# An Arginine, a Hydrophobic Patch and a Loop: Editing a Minibinder

An arginine stood at one end of our site, almost at the start of the target's chain, with a long side chain and a positive charge. Beyond it lay hydrophobic strand residues, a short loop and a helix. The target was a bacterial DUF7718 domain-containing protein, and the binder was a 90-residue helical miniprotein. Every structure and binding effect here came from a prediction model, and none was measured in a laboratory.

The target sequence was: MRTVEFRRLLDDENALRVRFGLESGQVVEFVVQLECIFENRWVAVIRYDTAHGFAHCDRLHPYEPTLKTRIETRNYNEALTVALNDLGTHWQDYRNRYERWLNQR

The starting binder was: MSEPEELLKELVRIADEMEESLDTDPEKVQRLGKQGIEVVRKMKELKKKFDKEELEKIADKLDYIIKKSRENEQSILNFLIALVALLDEQ

Co-folded model of the target and the binder:
Amino acid sequence: MRTVEFRRLLDDENALRVRFGLESGQVVEFVVQLECIFENRWVAVIRYDTAHGFAHCDRLHPYEPTLKTRIETRNYNEALTVALNDLGTHWQDYRNRYERWLNQR
Amino acid sequence: MSEPEELLKELVRIADEMEESLDTDPEKVQRLGKQGIEVVRKMKELKKKFDKEELEKIADKLDYIIKKSRENEQSILNFLIALVALLDEQ
């Protein structure tokens, strides 16, 4: 298995963490996580991964349990693509949502 | 130079050119990624052994390119996926 891992800054306070494993021309596992700075700390806000043997998206919340949603694709190659596109495109919405939740308490 | 040697050199050239164009010509990087996939397809069709160390060097360059990329992640990822499939057959 070949593993590729990198962290991409979206700006000074927001980043994607990406890791994926390749075997025989297939993605066999991955993590794509949006991390954002709040109060000088990097906080995970939303994560796509293949833990537990299927692709899912974890909605992280500062005060409520994680909401896990299954990602329905033909394979992990497509699921990884969905994850990169979703977080690369909508990260500000996800950051803003988490920030609103933080400020509710 | 034999056809297998020509294809391997073409693959090296494509990866090198992707690295050179990474910051300046995203459309060229996309086209080179597609060309790389096509070269790998031709290499697989030959049903011959290729130098595993050379293929690993190319894969390592693609790993570097994807880590440095701000754009074209999908084209680079698809090329890397194709190359790893060929590598695992050696």

Each step edited the best design so far, which I'll call the parent.

## The strands and the helices facing them

The first step put lysine in place of Glu56 and valine in place of Ala59, both on binder helix 3 and only grazing target Arg2. On a quick pass, the pair seemed to hurt predicted binding badly. No reliable pose emerged, so the contacts could not tell us why.

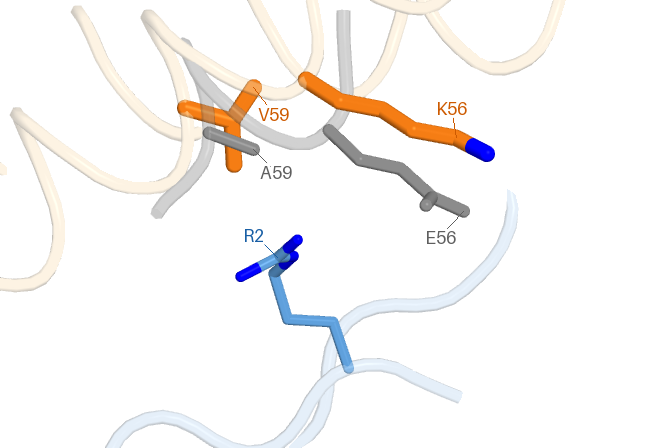
Lysine in place of Glu56 and valine in place of Ala59 near target Arg2, with old side chains gray, new ones orange and target residues blue. The close-ups each come from a single predicted structure, whose polar contacts are dashed; some don't hold up in repeat predictions, and the text doesn't count them.

Next came tyrosine in place of Lys67, which rested against target Phe6. This left the design a far weaker predicted binder. The tyrosine hardly reached Phe6, and binder Leu77 and Leu80 lost their packing on target Leu80 and Leu22, respectively. Perhaps a rigid ring could not lie where the flexible lysine had.

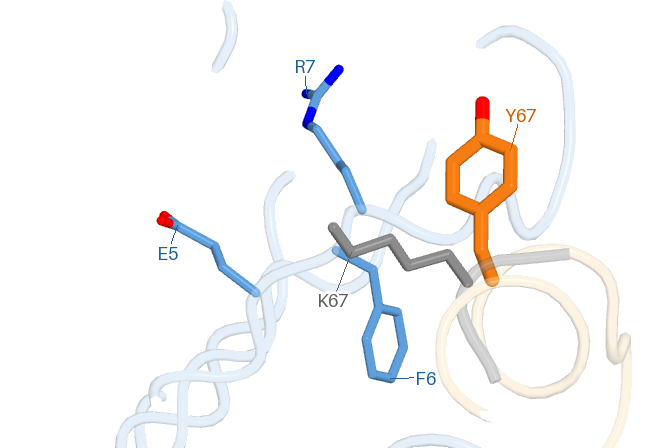
Tyrosine in place of Lys67, with target Glu5, Phe6 and Arg7.

On helix 4, tyrosine went in place of Ala85 and leucine in place of Asp88. The alanine had brushed target Ser24 and Gly25, while the aspartate hydrogen-bonded to the Ser24 backbone. In the presence of both edits, modelled binding appeared unaffected, and the parent stayed. The pose had changed, though: the tyrosine met target Leu84 and Asn85, and the leucine met target Asn77, Leu80 and Thr81. Helix contacts had apparently made up for loop contacts.

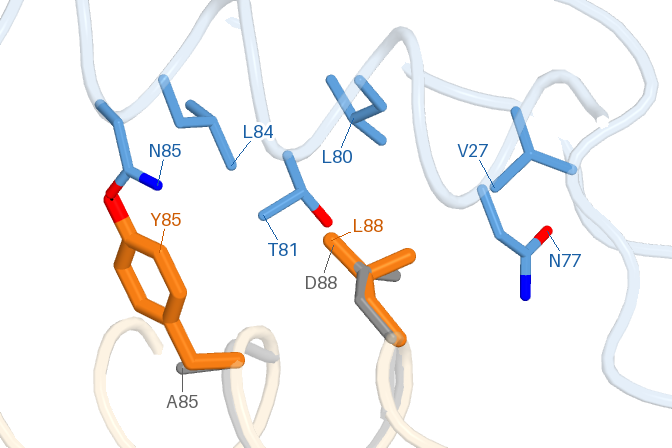
Tyrosine in place of Ala85 and leucine in place of Asp88, with the old binder laid onto the new pose, near target Asn77, Leu80, Thr81, Leu84 and Asn85.

Then we had asparagine in place of binder Leu80, which packed against target Leu22. The binder bearing it was predicted to stick far worse than the parent. The model could not place it confidently. A polar amide was probably ill-suited to this spot on the hydrophobic patch.

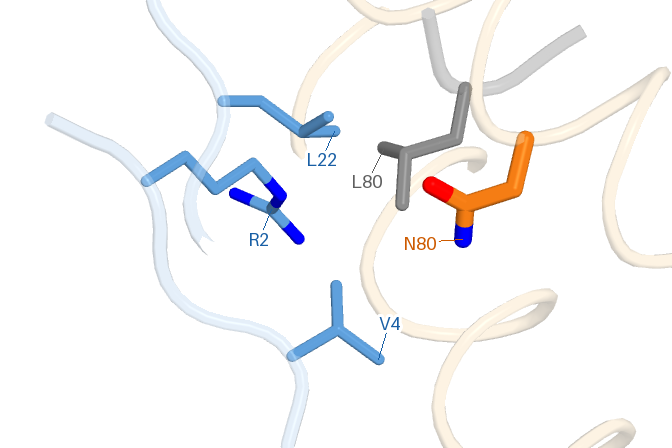
Asparagine in place of binder Leu80, with target Arg2, Val4 and Leu22.

## Around target Arg2

Binder Asp60 formed a salt bridge with this arginine, and the next edit put lysine in its place. Due to that edit, the computed interaction was undermined. The lysine found no steady partner, although binder Glu56 picked up a bridge to Arg2. Repulsion between positive charges was the likely cost.

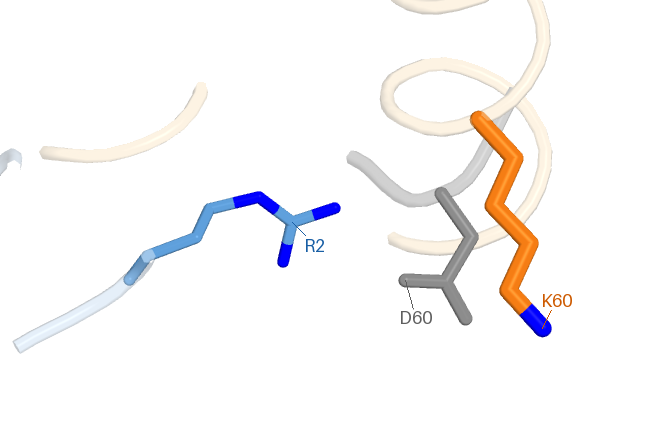
Lysine in place of Asp60, beside target Arg2.

The following step put glutamate in place of Asp63, another partner of target Arg2, and glycine in place of Asp88, which held target Ser24. Per the model, the pair probably impaired recognition severely. The glutamate kept the bridge and packed against target Arg2 and Val4, but the glycine let go of the loop, and binder Gln74 lost its hydrogen bond to target Thr81. Glycine may also have loosened the helix, though neither edit was tested alone.

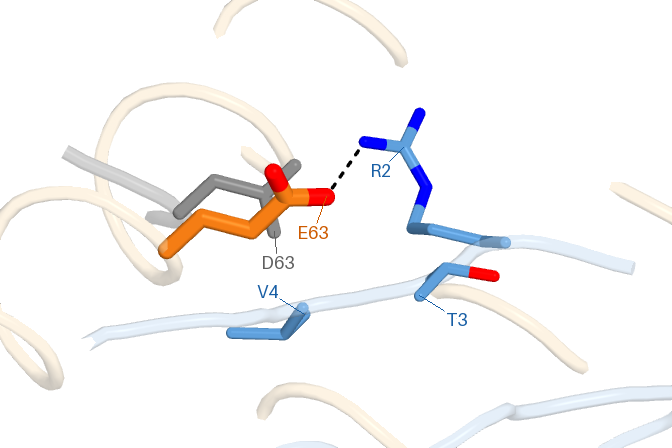
Glutamate in place of Asp63, with target Arg2, Thr3 and Val4.

What about phenylalanine in place of binder Leu80, the neighbour of target Leu22? At first look, it seemed to hurt predicted binding. The ring reached target Arg2, Val4, Phe20 and Leu22, but binder Asp63 lost its salt bridge. The extra bulk may have crowded the arginine away from its partner.

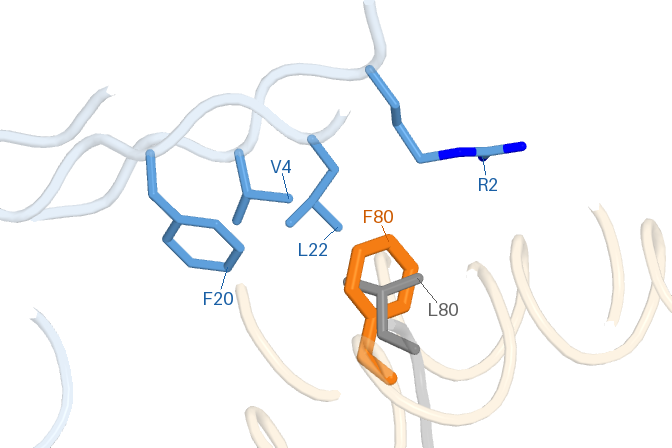
Phenylalanine in place of binder Leu80, among target Arg2, Val4, Phe20 and Leu22.

## The loop's flank and binder helix 1

Still on the starting design, leucine went in place of Glu19 and tyrosine in place of Ile81. The glutamate, on helix 1, had no steady target contact, while the isoleucine lay against target Leu22 and Gly25. These edits left a far stronger predicted binder, which became the parent.

The tyrosine kept those contacts and added target Val27 and Asn77. Elsewhere, binder Ile66 gained a backbone hydrogen bond to target Arg8, and binder Leu77 left target Leu80. Since the new leucine stayed off the interface, the tyrosine's reach was the likelier explanation, though it was not isolated.

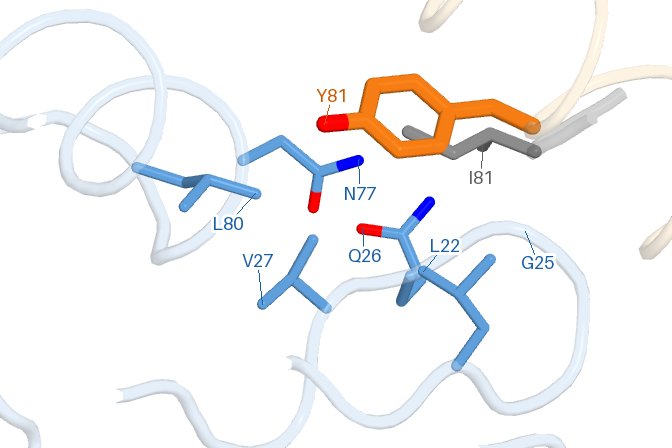
Tyrosine in place of Ile81, with target Leu22, Gly25, Gln26, Val27, Asn77 and Leu80.

Next was valine in place of the binder's own Leu22, also on helix 1 and without a target partner. In its presence, predicted binding appeared unaffected, presumably because valine made no lasting contact either. The edit was not kept.

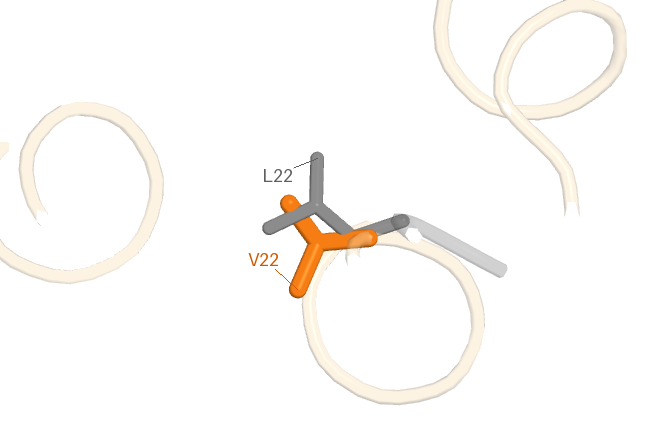
Valine in place of binder Leu22, with no target residue near enough to draw.

## From target Arg2 to Arg8

One step combined tyrosine in place of Asp60, which bridged to target Arg2, with valine in place of Lys67, which lay on target Phe6. This binder was expected to stick far worse than the parent. Valine still met Phe6, but tyrosine only skimmed Arg2. Binder Asp63 also lost its packing on target Val4, and binder Glu73 its bridge to target Arg8, suggesting a poorer fit along the strand.

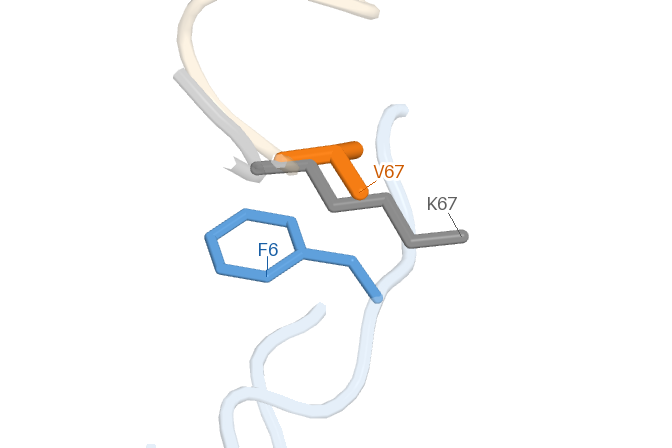
Valine in place of Lys67, beside target Phe6.

Then glutamate went in place of Asp60, that same partner of target Arg2. The computed interaction was essentially undisturbed, and the parent stayed. The glutamate scarcely touched Arg2, and binder Glu56 stepped in, as it had with lysine. So charge at position 60 seemed to matter more than that particular bridge.

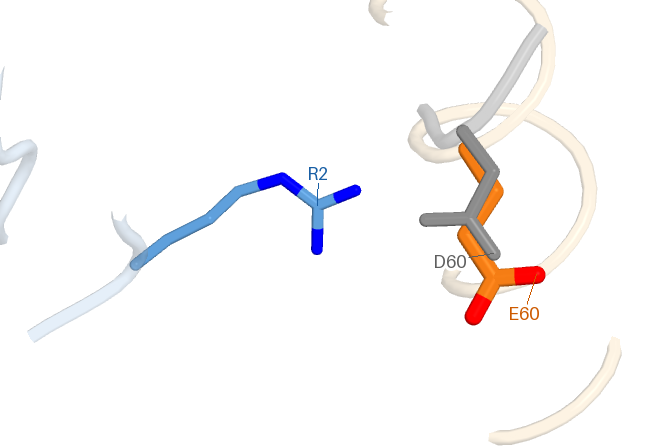
Glutamate in place of Asp60, beside target Arg2.

In the binder loop before helix 4, asparagine went in place of Glu73, which formed a salt bridge with target Arg8. Per the model, this probably enhanced recognition, and it was carried forward. The new residue had no steady contact, but neighbouring Asn72 now packed against target Leu84. Releasing the bridge may have let the loop settle toward the target's helix.

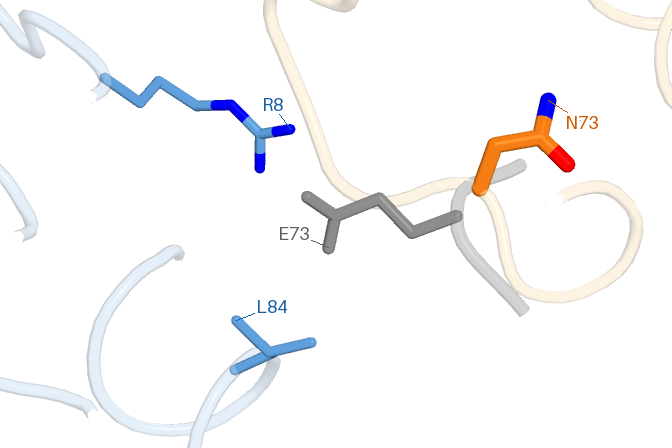
Asparagine in place of Glu73, with target Arg8 and Leu84.

## The hydrophobic patch and its rim

On helix 4, we then had alanine in place of Leu77 and isoleucine in place of Val84, which had rested on target Phe20 and Leu22, respectively. On a quick pass, predicted binding seemed badly hurt. There was no trustworthy pose. Alanine may have left a gap over Phe20, but the isoleucine could have contributed too.

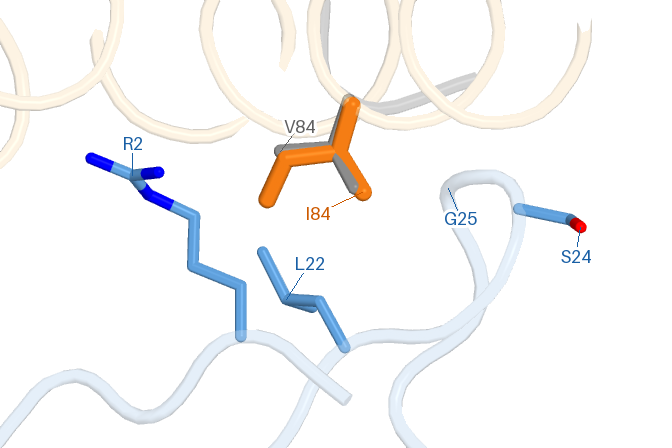
Isoleucine in place of Val84, laid onto the earlier design's pose, with target Arg2, Leu22, Ser24 and Gly25.

Next came serine in place of Ala59, whose backbone hydrogen-bonded to target Arg2, and phenylalanine in place of Tyr81, which touched target Leu22, Gly25, Val27 and Asn77. Together they left a much weaker predicted binder. Serine added a hydrogen bond to Arg2, while phenylalanine lost Gly25. The tyrosine's hydroxyl may have mattered, but these modest changes did not fully explain the drop.

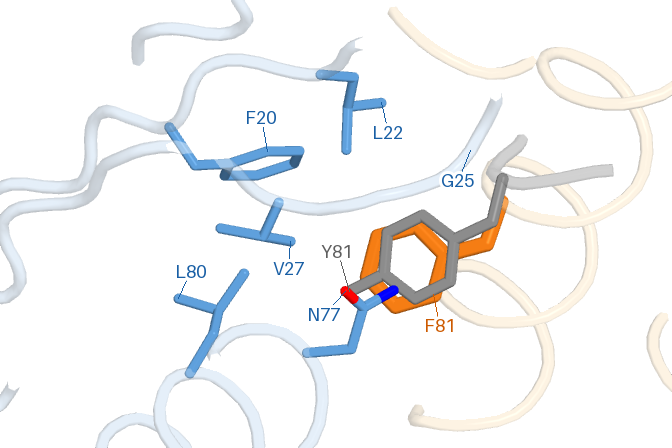
Phenylalanine in place of Tyr81, with target Phe20, Leu22, Gly25, Val27, Asn77 and Leu80.

Another step put arginine in place of Asp63, which bridged to target Arg2, and alanine in place of Leu77, which covered target Phe20. In their presence, modelled binding appeared greatly diminished. No dependable pose was found, as with the earlier alanine at 77. Lost packing and charge repulsion were both plausible causes.

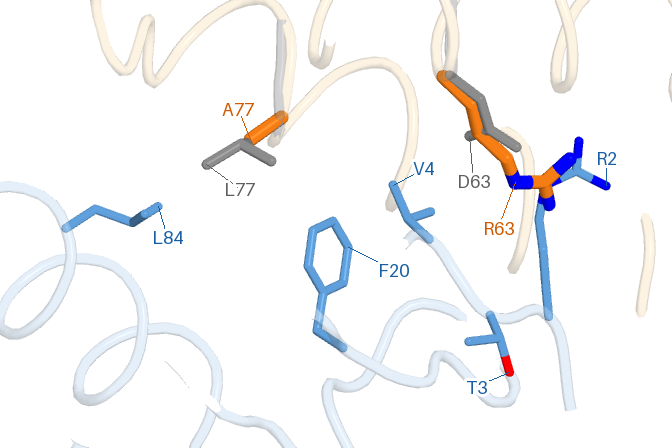
Arginine in place of Asp63 and alanine in place of Leu77, laid onto the earlier design's pose, with target Arg2, Thr3, Val4, Phe20 and Leu84.

Then the binder received methionine in place of Val12, threonine in place of Leu80 and asparagine in place of Val84. Val12 had no steady target contact, Leu80 touched target Phe20 and Leu22, and Val84 touched target Leu22. The binder bearing all three was predicted to stick better than the parent, and replaced it.

Methionine stayed off the interface, and threonine only brushed target Leu22. Asparagine packed against target Leu22 and Gly25 and hydrogen-bonded to the backbone of Ser24 and Gly25. Loops often expose backbone groups that an amide can satisfy, and those bonds may have outweighed the lost packing, though the edits were never separated.

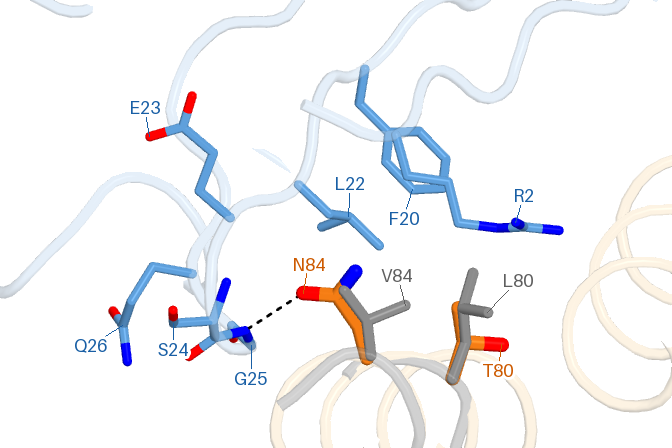
Threonine in place of binder Leu80 and asparagine in place of Val84, near target Phe20, Leu22, Ser24 and Gly25.

## The whole interface

That design was the best overall, with a confidently modelled interface and far better predicted binding than the start. It carried Met12, Leu19, Asn73, Thr80, Tyr81 and Asn84.

Its sequence was: MSEPEELLKELMRIADEMLESLDTDPEKVQRLGKQGIEVVRKMKELKKKFDKEELEKIADKLDYIIKKSRENNQSILNFTYALNALLDEQ

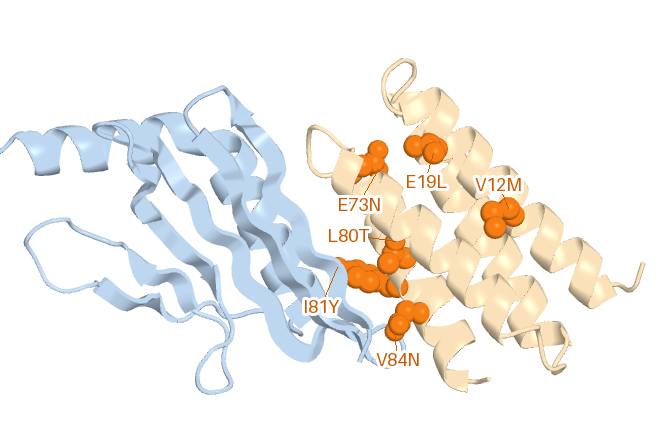
The final complex, with the target pale blue, the binder pale orange and side chains that differ from the start as orange spheres.

So what did this target want? On binder helix 3, the predictions favored acidic residues at 60 and 63 facing target Arg2, with Ile66 and Lys67 against target Phe6. Binder backbone at 66 and 69 held target Arg8, whose salt bridge proved dispensable when asparagine occupied 73. The binder's Asn72 and Gln74 offered amides to the target's helix.

On helix 4, they favored leucine at 77 over target Phe20, tyrosine at 81 reaching target Val27 and Asn77, and hydrogen-bonding Asn84 and Asp88 at the target's loop, although these preferences rested on combined edits. They disfavored positive charge facing target Arg2, tyrosine at 67, and combinations that trimmed 77 to alanine or 88 to glycine. At binder position 80, they accepted leucine, or threonine in the company of Met12 and Asn84, and argued against both asparagine and bulky phenylalanine.